The target was a DUF1896 domain-containing protein from Flavobacterium.

Target sequence: MEDLLKEKLWFYIIHNNPDLMFTLQEEYDVLGYLNEKVGSVKSLLEDMLSEDTPQYIIEEICLNILTEDLKPSRFIYLRSLLSEEFEKTYAAFQESGILTYEVINLIESCQPIFEAIGFTKENEEDPTLRNALIGQIADYLS

Starting nanobody, numbered sequentially along its chain: DVQLQESGGGLVQAGGSLRLSCAASGSLLSFDVVGWWRQAPGKEREFVARIRDYEDKKLADSVKGRFTISIDSAENTLALQMNRLKPEDTAVYYCFAINDSLYWGQGTQVTVSS

The predicted pose of the binder on its target:
């Protein structure tokens, strides 16, 4: 069950936080990270197994805990902004296969905005954040 | 075009104080967010402090209780009061402002000697 959680957590990271994926691979720390994260829910996992909890419930509860600090995703937010406000560029990046790489570069370019305004579940709809990020994307692409 | 210019940097002994100022070519009240970043040699830029909507202040944990951020609307300047300075505070300090764009100053050097 722990190995399944590690596999599903890694799959989540690849798709939702590829910037973290590249950092962990570059630092040779993928297994260390996954071991530590899944280790943090080991007691809860053992309790649910001892109570005969259905596997799909165990997976949902544990993965929600394991992914909580990965949300909201700067990658997903910027990819959506690019898709919504820069449609032709988004399509070109998809067709050329560089979309993930370019969005990761945008995370770096936009880091001061994310840090200064904040990026939390409570402020995902903040128009100041959105407008500043759109302006920074436009500057990056020019 | 907005221009931001920092002043007040310099060399100071550990435990000392400095006051940084940032002057803008237009009204600071026209921005949604104003604040300070810093970059130490060989390190990534680090958030220091900002004011949002002229009253909502946020400071980095590393400077809370030591630094104070304020706007002087009469002088049209953003200030950073830095007290109990440590060698770790040595960096180039950058003023920034955000509305529909992100603007940076040129930076001012702060050096804290032990």
């Amino acid at each position: 069950m722990e190995d399944l959680l590690k596999e599903k957590l890694w799959f989540y990271i690849i798709h939702n936080n590829p910037d973290l994926m590249f950092t962990l691979q570059e630092e040779y720390d993928v297994l260390g990270y996954l071991n530590e994260k899944v280790g943090s829910v080991k007691s809860l996992l053992e309790d649910m197994l001892s109570e005969d909890t259905p596997q799909y419930i165990i997976e949902e509860i544990c993965l929600n805990i394991l992914t909580e600090d990965l949300k909201p995703s700067r990658f997903i937010y910027l990819r959506s902004l690019l898709s919504e406000e820069f449609e032709k560029t988004y399509a070109a990046f998809q067709e050329s296969g560089i979309l993930t790489y370019e969005v990761i570069n945008l995370i770096e370019s936009c880091q001061p905005i994310f840090e200064a305004i904040g990026f939390t579940k409570e402020n995902e709809e903040d128009p100041t954040l959105r407008n500043a990020l759109i302006g920074q994307i436009a500057d990056y692409l020019s | 075009d907005v221009q931001l210019q920092e002043s007040g940097g310099g060399l100071v002994q550990a435990g000392g104080s400095l006051r940084l100022s940032c002057a803008a070519s237009g009204s600071l009240l026209s921005f949604d967010v104003v604040g300070w970043w810093r970059q130490a040699p060989g390190k990534e830029r680090e958030f220091v402090a900002r004011i949002r909507d002229y009253e909502d202040k946020k400071l980095a944990d590393s400077v809370k209780g030591r630094f104070t951020i304020s706007i002087d609307s009469a002088e049209n300047t953003l200030a950073l009061q830095m007290n109990r300075l440590k060698p770790e505070d040595t960096a180039v300090y950058y003023c920034f402002a955000i509305n529909d764009s992100l603007y940076w100053g040129q930076g001012t050097q702060v050096t804290v000697s032990s």

All structures and effects on binding described here were computed, and none has been checked by experiment.

The first candidate carried R52->F/D53->N in CDR2, and the modelled interface deteriorated. The binder's R52 had formed a salt bridge with target D126, whereas D53 had no consistent partner. The double mutant could not be placed reliably on the target, and because two charges were removed together, neither mutation could be blamed individually.

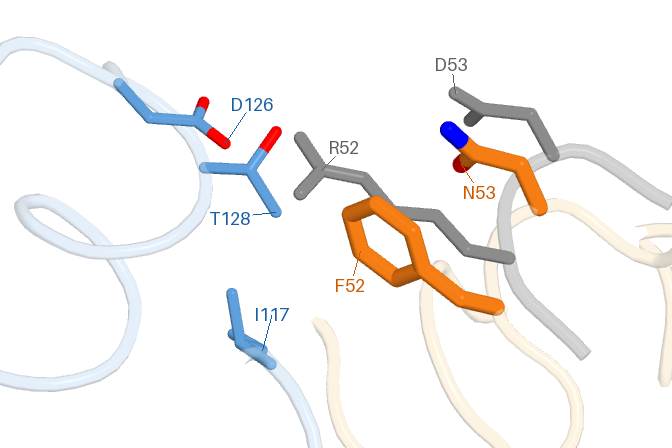
R52->F/D53->N near target I117, D126 and T128, with old side chains in gray, new ones in orange and target residues in blue. Each close-up shows one of several predicted models, with close polar atoms joined by dashes; the text goes by what most predictions agree on, which may be fewer bonds.

With R50->A, also in CDR2, the modelled interface deteriorated sharply. The arginine had rested against target A116 and hydrogen-bonded to its backbone. Alanine has neither the reach nor the side-chain donor groups for this, which probably explained why the binding mode became uncertain. The starting design remained the running best.

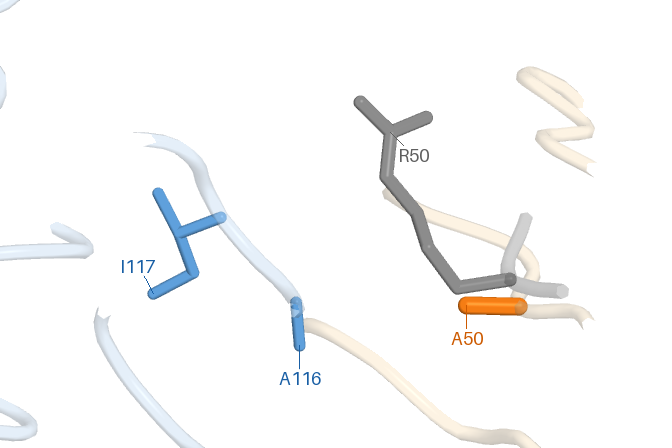
R50->A beside target A116 and I117.

The CDR3 mutation S101->G improved the modelled interface and was carried forward. Serine had made no lasting contact, while glycine lay just within reach of target A132, G135 and Q136. Removing the side chain may have let the loop approach this helix more closely. Elsewhere, binder K58 gained a hydrogen bond to the backbone of target E115.

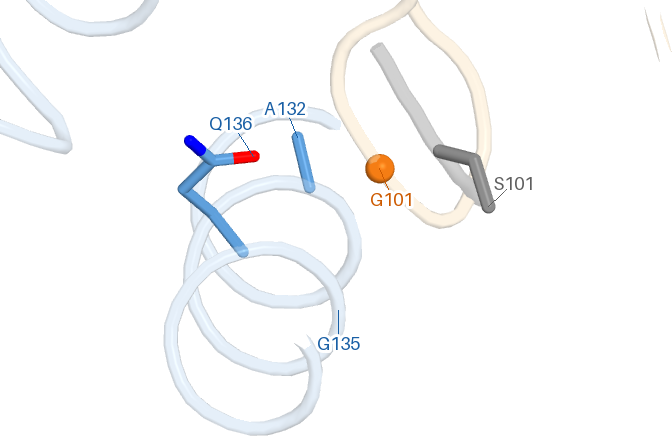
S101->G with target A132, G135 and Q136.

D100->W/L102->I, both in CDR3, was superior by the score and became the running best. Aspartate had only grazed target N131, A132 and G135, whereas the broad tryptophan ring packed against N131, I134 and G135. Leucine had lain against target P112, I113 and Q136; isoleucine kept the I113 contact and hydrogen-bonded to Q136 through its own backbone. Binder N99 and G101 both gained main-chain hydrogen bonds with the backbone of target A132, although the K58 bond disappeared. The loop appeared better seated, but the credit could not be divided between the two mutations.

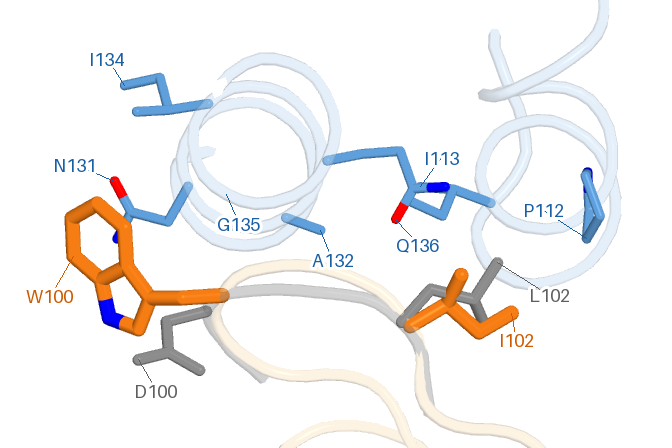
D100->W/L102->I among target P112, I113, N131, A132, I134, G135 and Q136.

G101->L caused a large deterioration of the modelled interface. The glycine's backbone had been bonded to that of target A132, and with leucine no dependable pose emerged. So close an approach probably left little space for a bulky side chain.

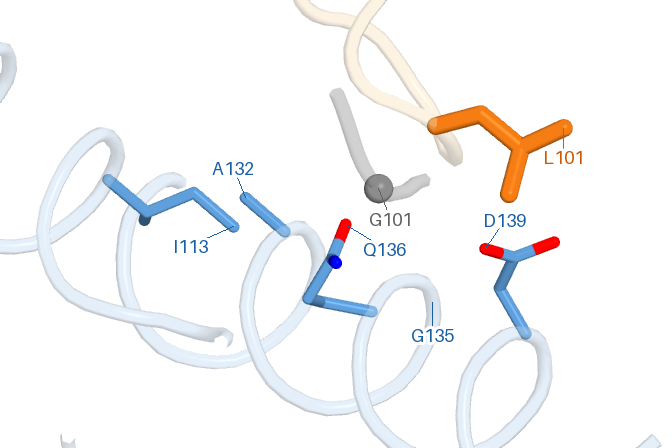
G101->L near target I113, A132, G135, Q136 and D139.

The next candidate, G101->A, was also far inferior to the running best. A single added methyl group left the complex poorly defined. Together with the serine and leucine results, this suggested that the bond to target A132 needed either the absence of a side chain or a backbone conformation that glycine adopts most easily.

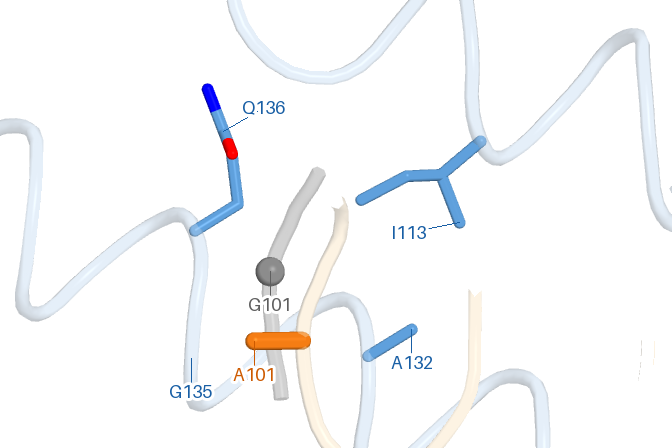
G101->A near target I113, A132, G135 and Q136.

When I98->Y was introduced into CDR3, the modelled interface deteriorated severely. Isoleucine had made a hydrophobic contact with target I113, and the mutant had no clear placement. A longer, rigid ring with a polar tip may have been a poor fit for that space.

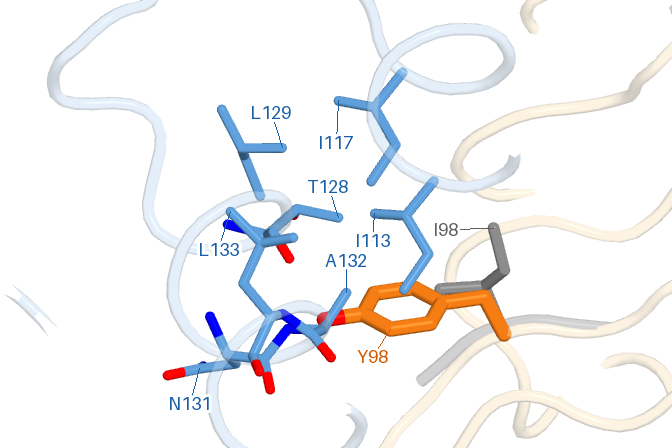
I98->Y, overlaid on the earlier design's pose, with target I113, I117, T128, L129, N131, A132 and L133.

V33->A in CDR1 was inferior by the score. Valine had packed against target I117, but the shorter alanine held no stable contact. The bond from binder K58 to target E115 returned, yet apparently did not compensate for the lost hydrophobic packing.

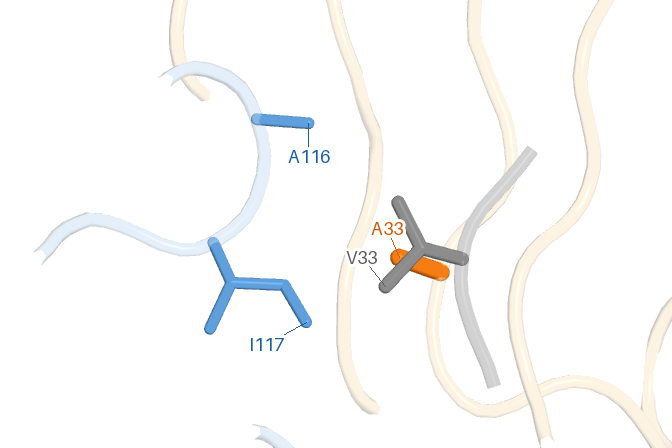
V33->A beside target A116 and I117.

With I102->F in CDR3, the modelled interface deteriorated greatly. Isoleucine had combined packing on target I113 with a backbone hydrogen bond to Q136, whereas phenylalanine yielded no trustworthy arrangement. Both residues are hydrophobic, so size or shape was the likelier difficulty.

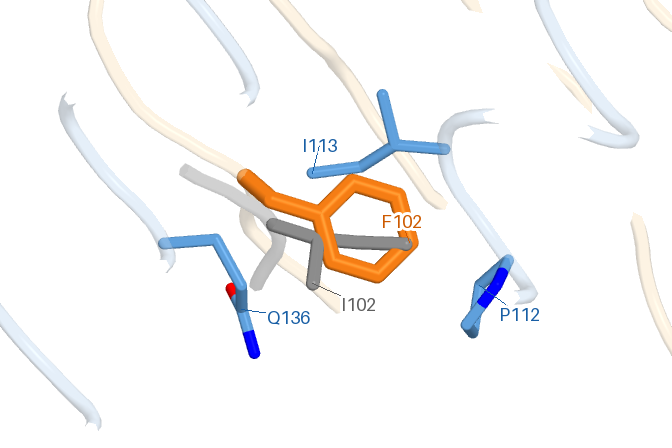
I102->F near target P112, I113 and Q136.

D32->P in CDR1 improved the modelled interface and joined the running best. Aspartate and proline both packed against target T128, so the contacts did not explain the gain. Proline may have stiffened the loop, or removing a negative charge may have suited this acidic target.

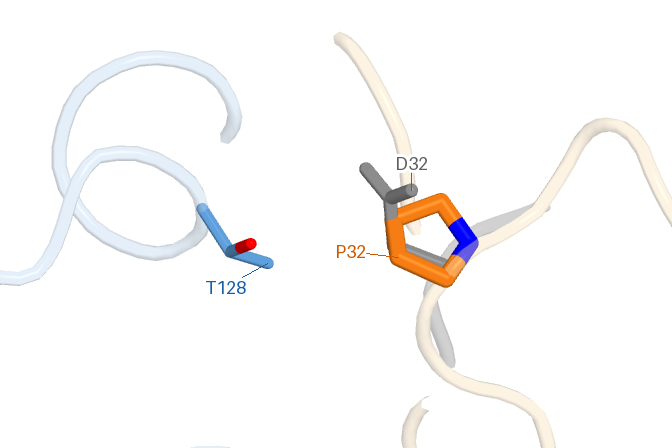
D32->P beside target T128.

I102->F was then tried on the proline-containing design and proved far inferior by the score. This time a pose was obtained: phenylalanine touched target P112 and I113, but the backbone hydrogen bond to Q136 was missing. The ring had plausibly shifted the loop out of its favored position.

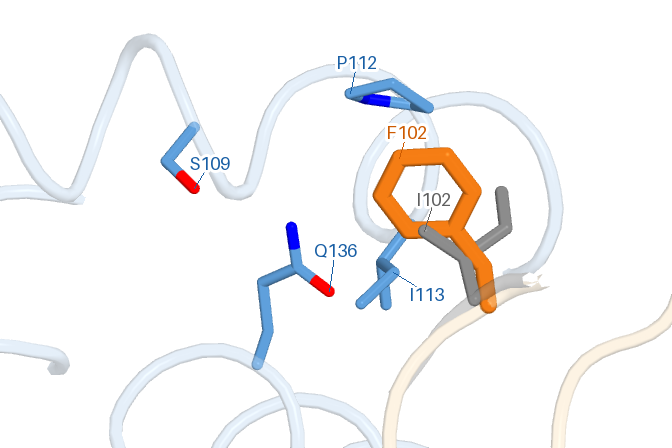
I102->F in the P32 background, with target S109, P112, I113 and Q136.

The candidate with F96->G in CDR3 was superior by the score and became the running best. Phenylalanine had packed against target A116, and glycine made no persistent contact. However, the binder's framework residue W37 now packed on A116 in place of E115 and hydrogen-bonded to the backbone of target P112. Removing one ring seemed to have made room for another to settle. The gain came despite binder E44 moving near the similarly charged target E108.

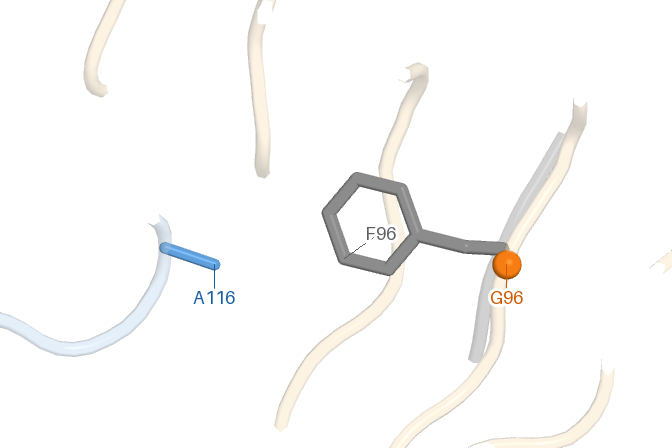
F96->G beside target A116.

Y54->G in CDR2 left the modelled interface essentially unchanged and was not retained. Neither residue engaged the target consistently, so there was presumably little to gain or lose.

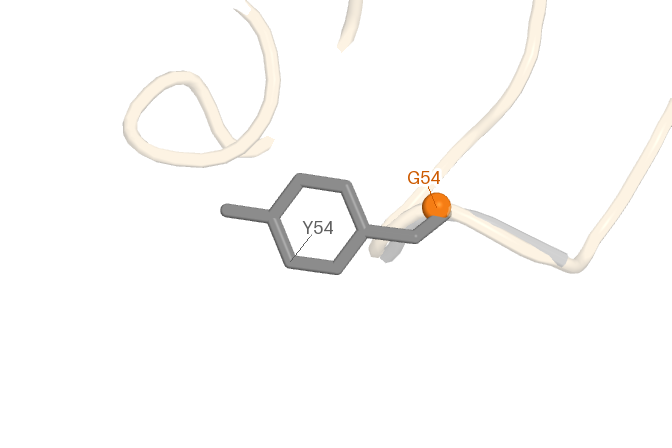
Y54->G, with no target residue near enough to be drawn.

W100->Y in CDR3 was about level with the running best, which kept its tryptophan. The larger ring had covered target N131 and I134, while tyrosine reached only N131. Either aromatic residue appeared adequate, and the I134 contact seemed dispensable.

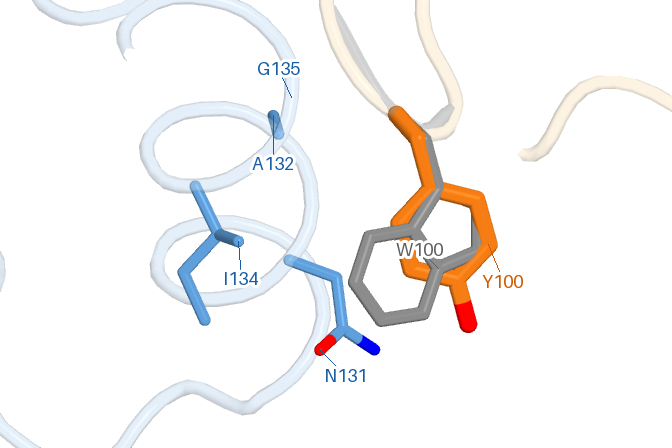
W100->Y with target N131, A132, I134 and G135.

After I102->K, the modelled interface deteriorated steeply. Isoleucine had packed on target I113 and bonded through its backbone to Q136, but the lysine variant could not be positioned with confidence. A long, charged side chain was probably ill suited to this nonpolar patch.

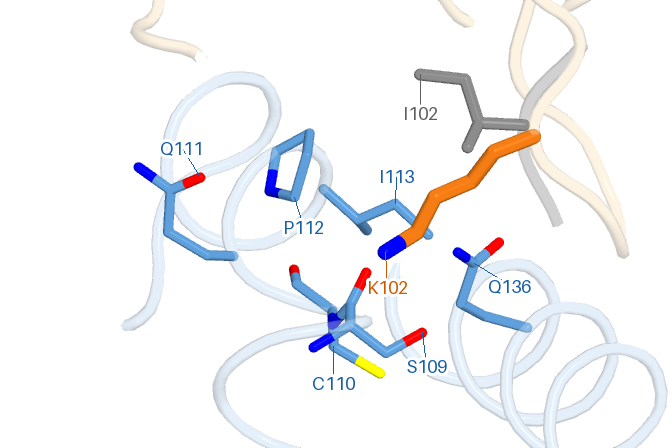
I102->K, overlaid on the earlier design's pose, with target S109, C110, Q111, P112, I113 and Q136.

R52->M in CDR2 made no appreciable difference by the score and was not adopted. Arginine had formed the salt bridge to target D126 and had both touched and hydrogen-bonded to T128. Methionine gave up the polar interactions but packed against target I117 and T128, which may have compensated. The salt bridge therefore looked replaceable in this background, and its loss alone might not account for the first candidate's result.

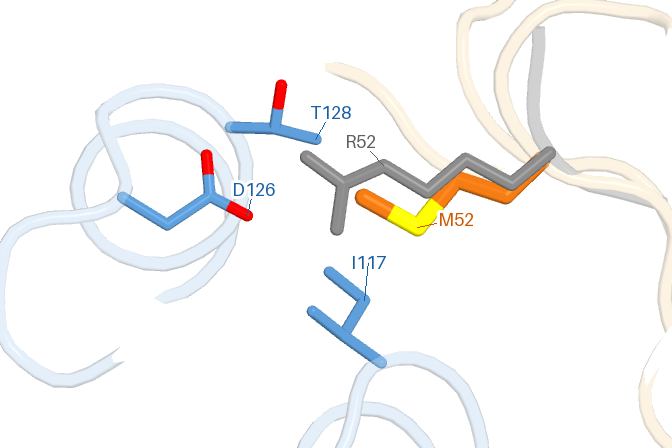
R52->M with target I117, D126 and T128.

The best design overall carried D32->P/F96->G/D100->W/S101->G/L102->I. It was far superior to the starting nanobody by the score, and its interface was predicted with confidence.

Final sequence: DVQLQESGGGLVQAGGSLRLSCAASGSLLSFPVVGWWRQAPGKEREFVARIRDYEDKKLADSVKGRFTISIDSAENTLALQMNRLKPEDTAVYYCGAINWGIYWGQGTQVTVSS

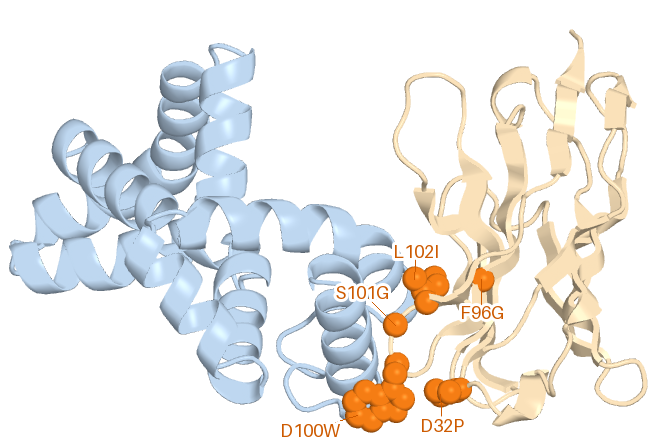
The final complex, with the target in pale blue, the binder in pale orange and the side chains that differ from the start as orange spheres.

The predictions favored a binder whose CDR3 lay close against the target helix bearing A132, with backbone hydrogen bonds from N99 and G101 to target A132 and from I102 to target Q136. This arrangement called for glycine at binder position 101 and accepted tryptophan or tyrosine at 100, against target N131. Target I113 and I117 were best met by branched aliphatic side chains, namely binder I98, I102 and V33.

Along the target's P112 to A116 stretch, the models favored binder R50 bonding to the backbone of A116, and glycine at 96 with W37 settled against P112 and A116. Binder F47, K58 and W104 also contacted this stretch but were never varied. Near target T128, proline was preferred to aspartate at binder position 32, and either arginine or methionine served at 52, while position 54 appeared to matter little. The changes the predictions disfavored most were adding a side chain at 101, placing tyrosine at 98 or phenylalanine or lysine at 102, and truncating R50, with a smaller penalty for shortening V33.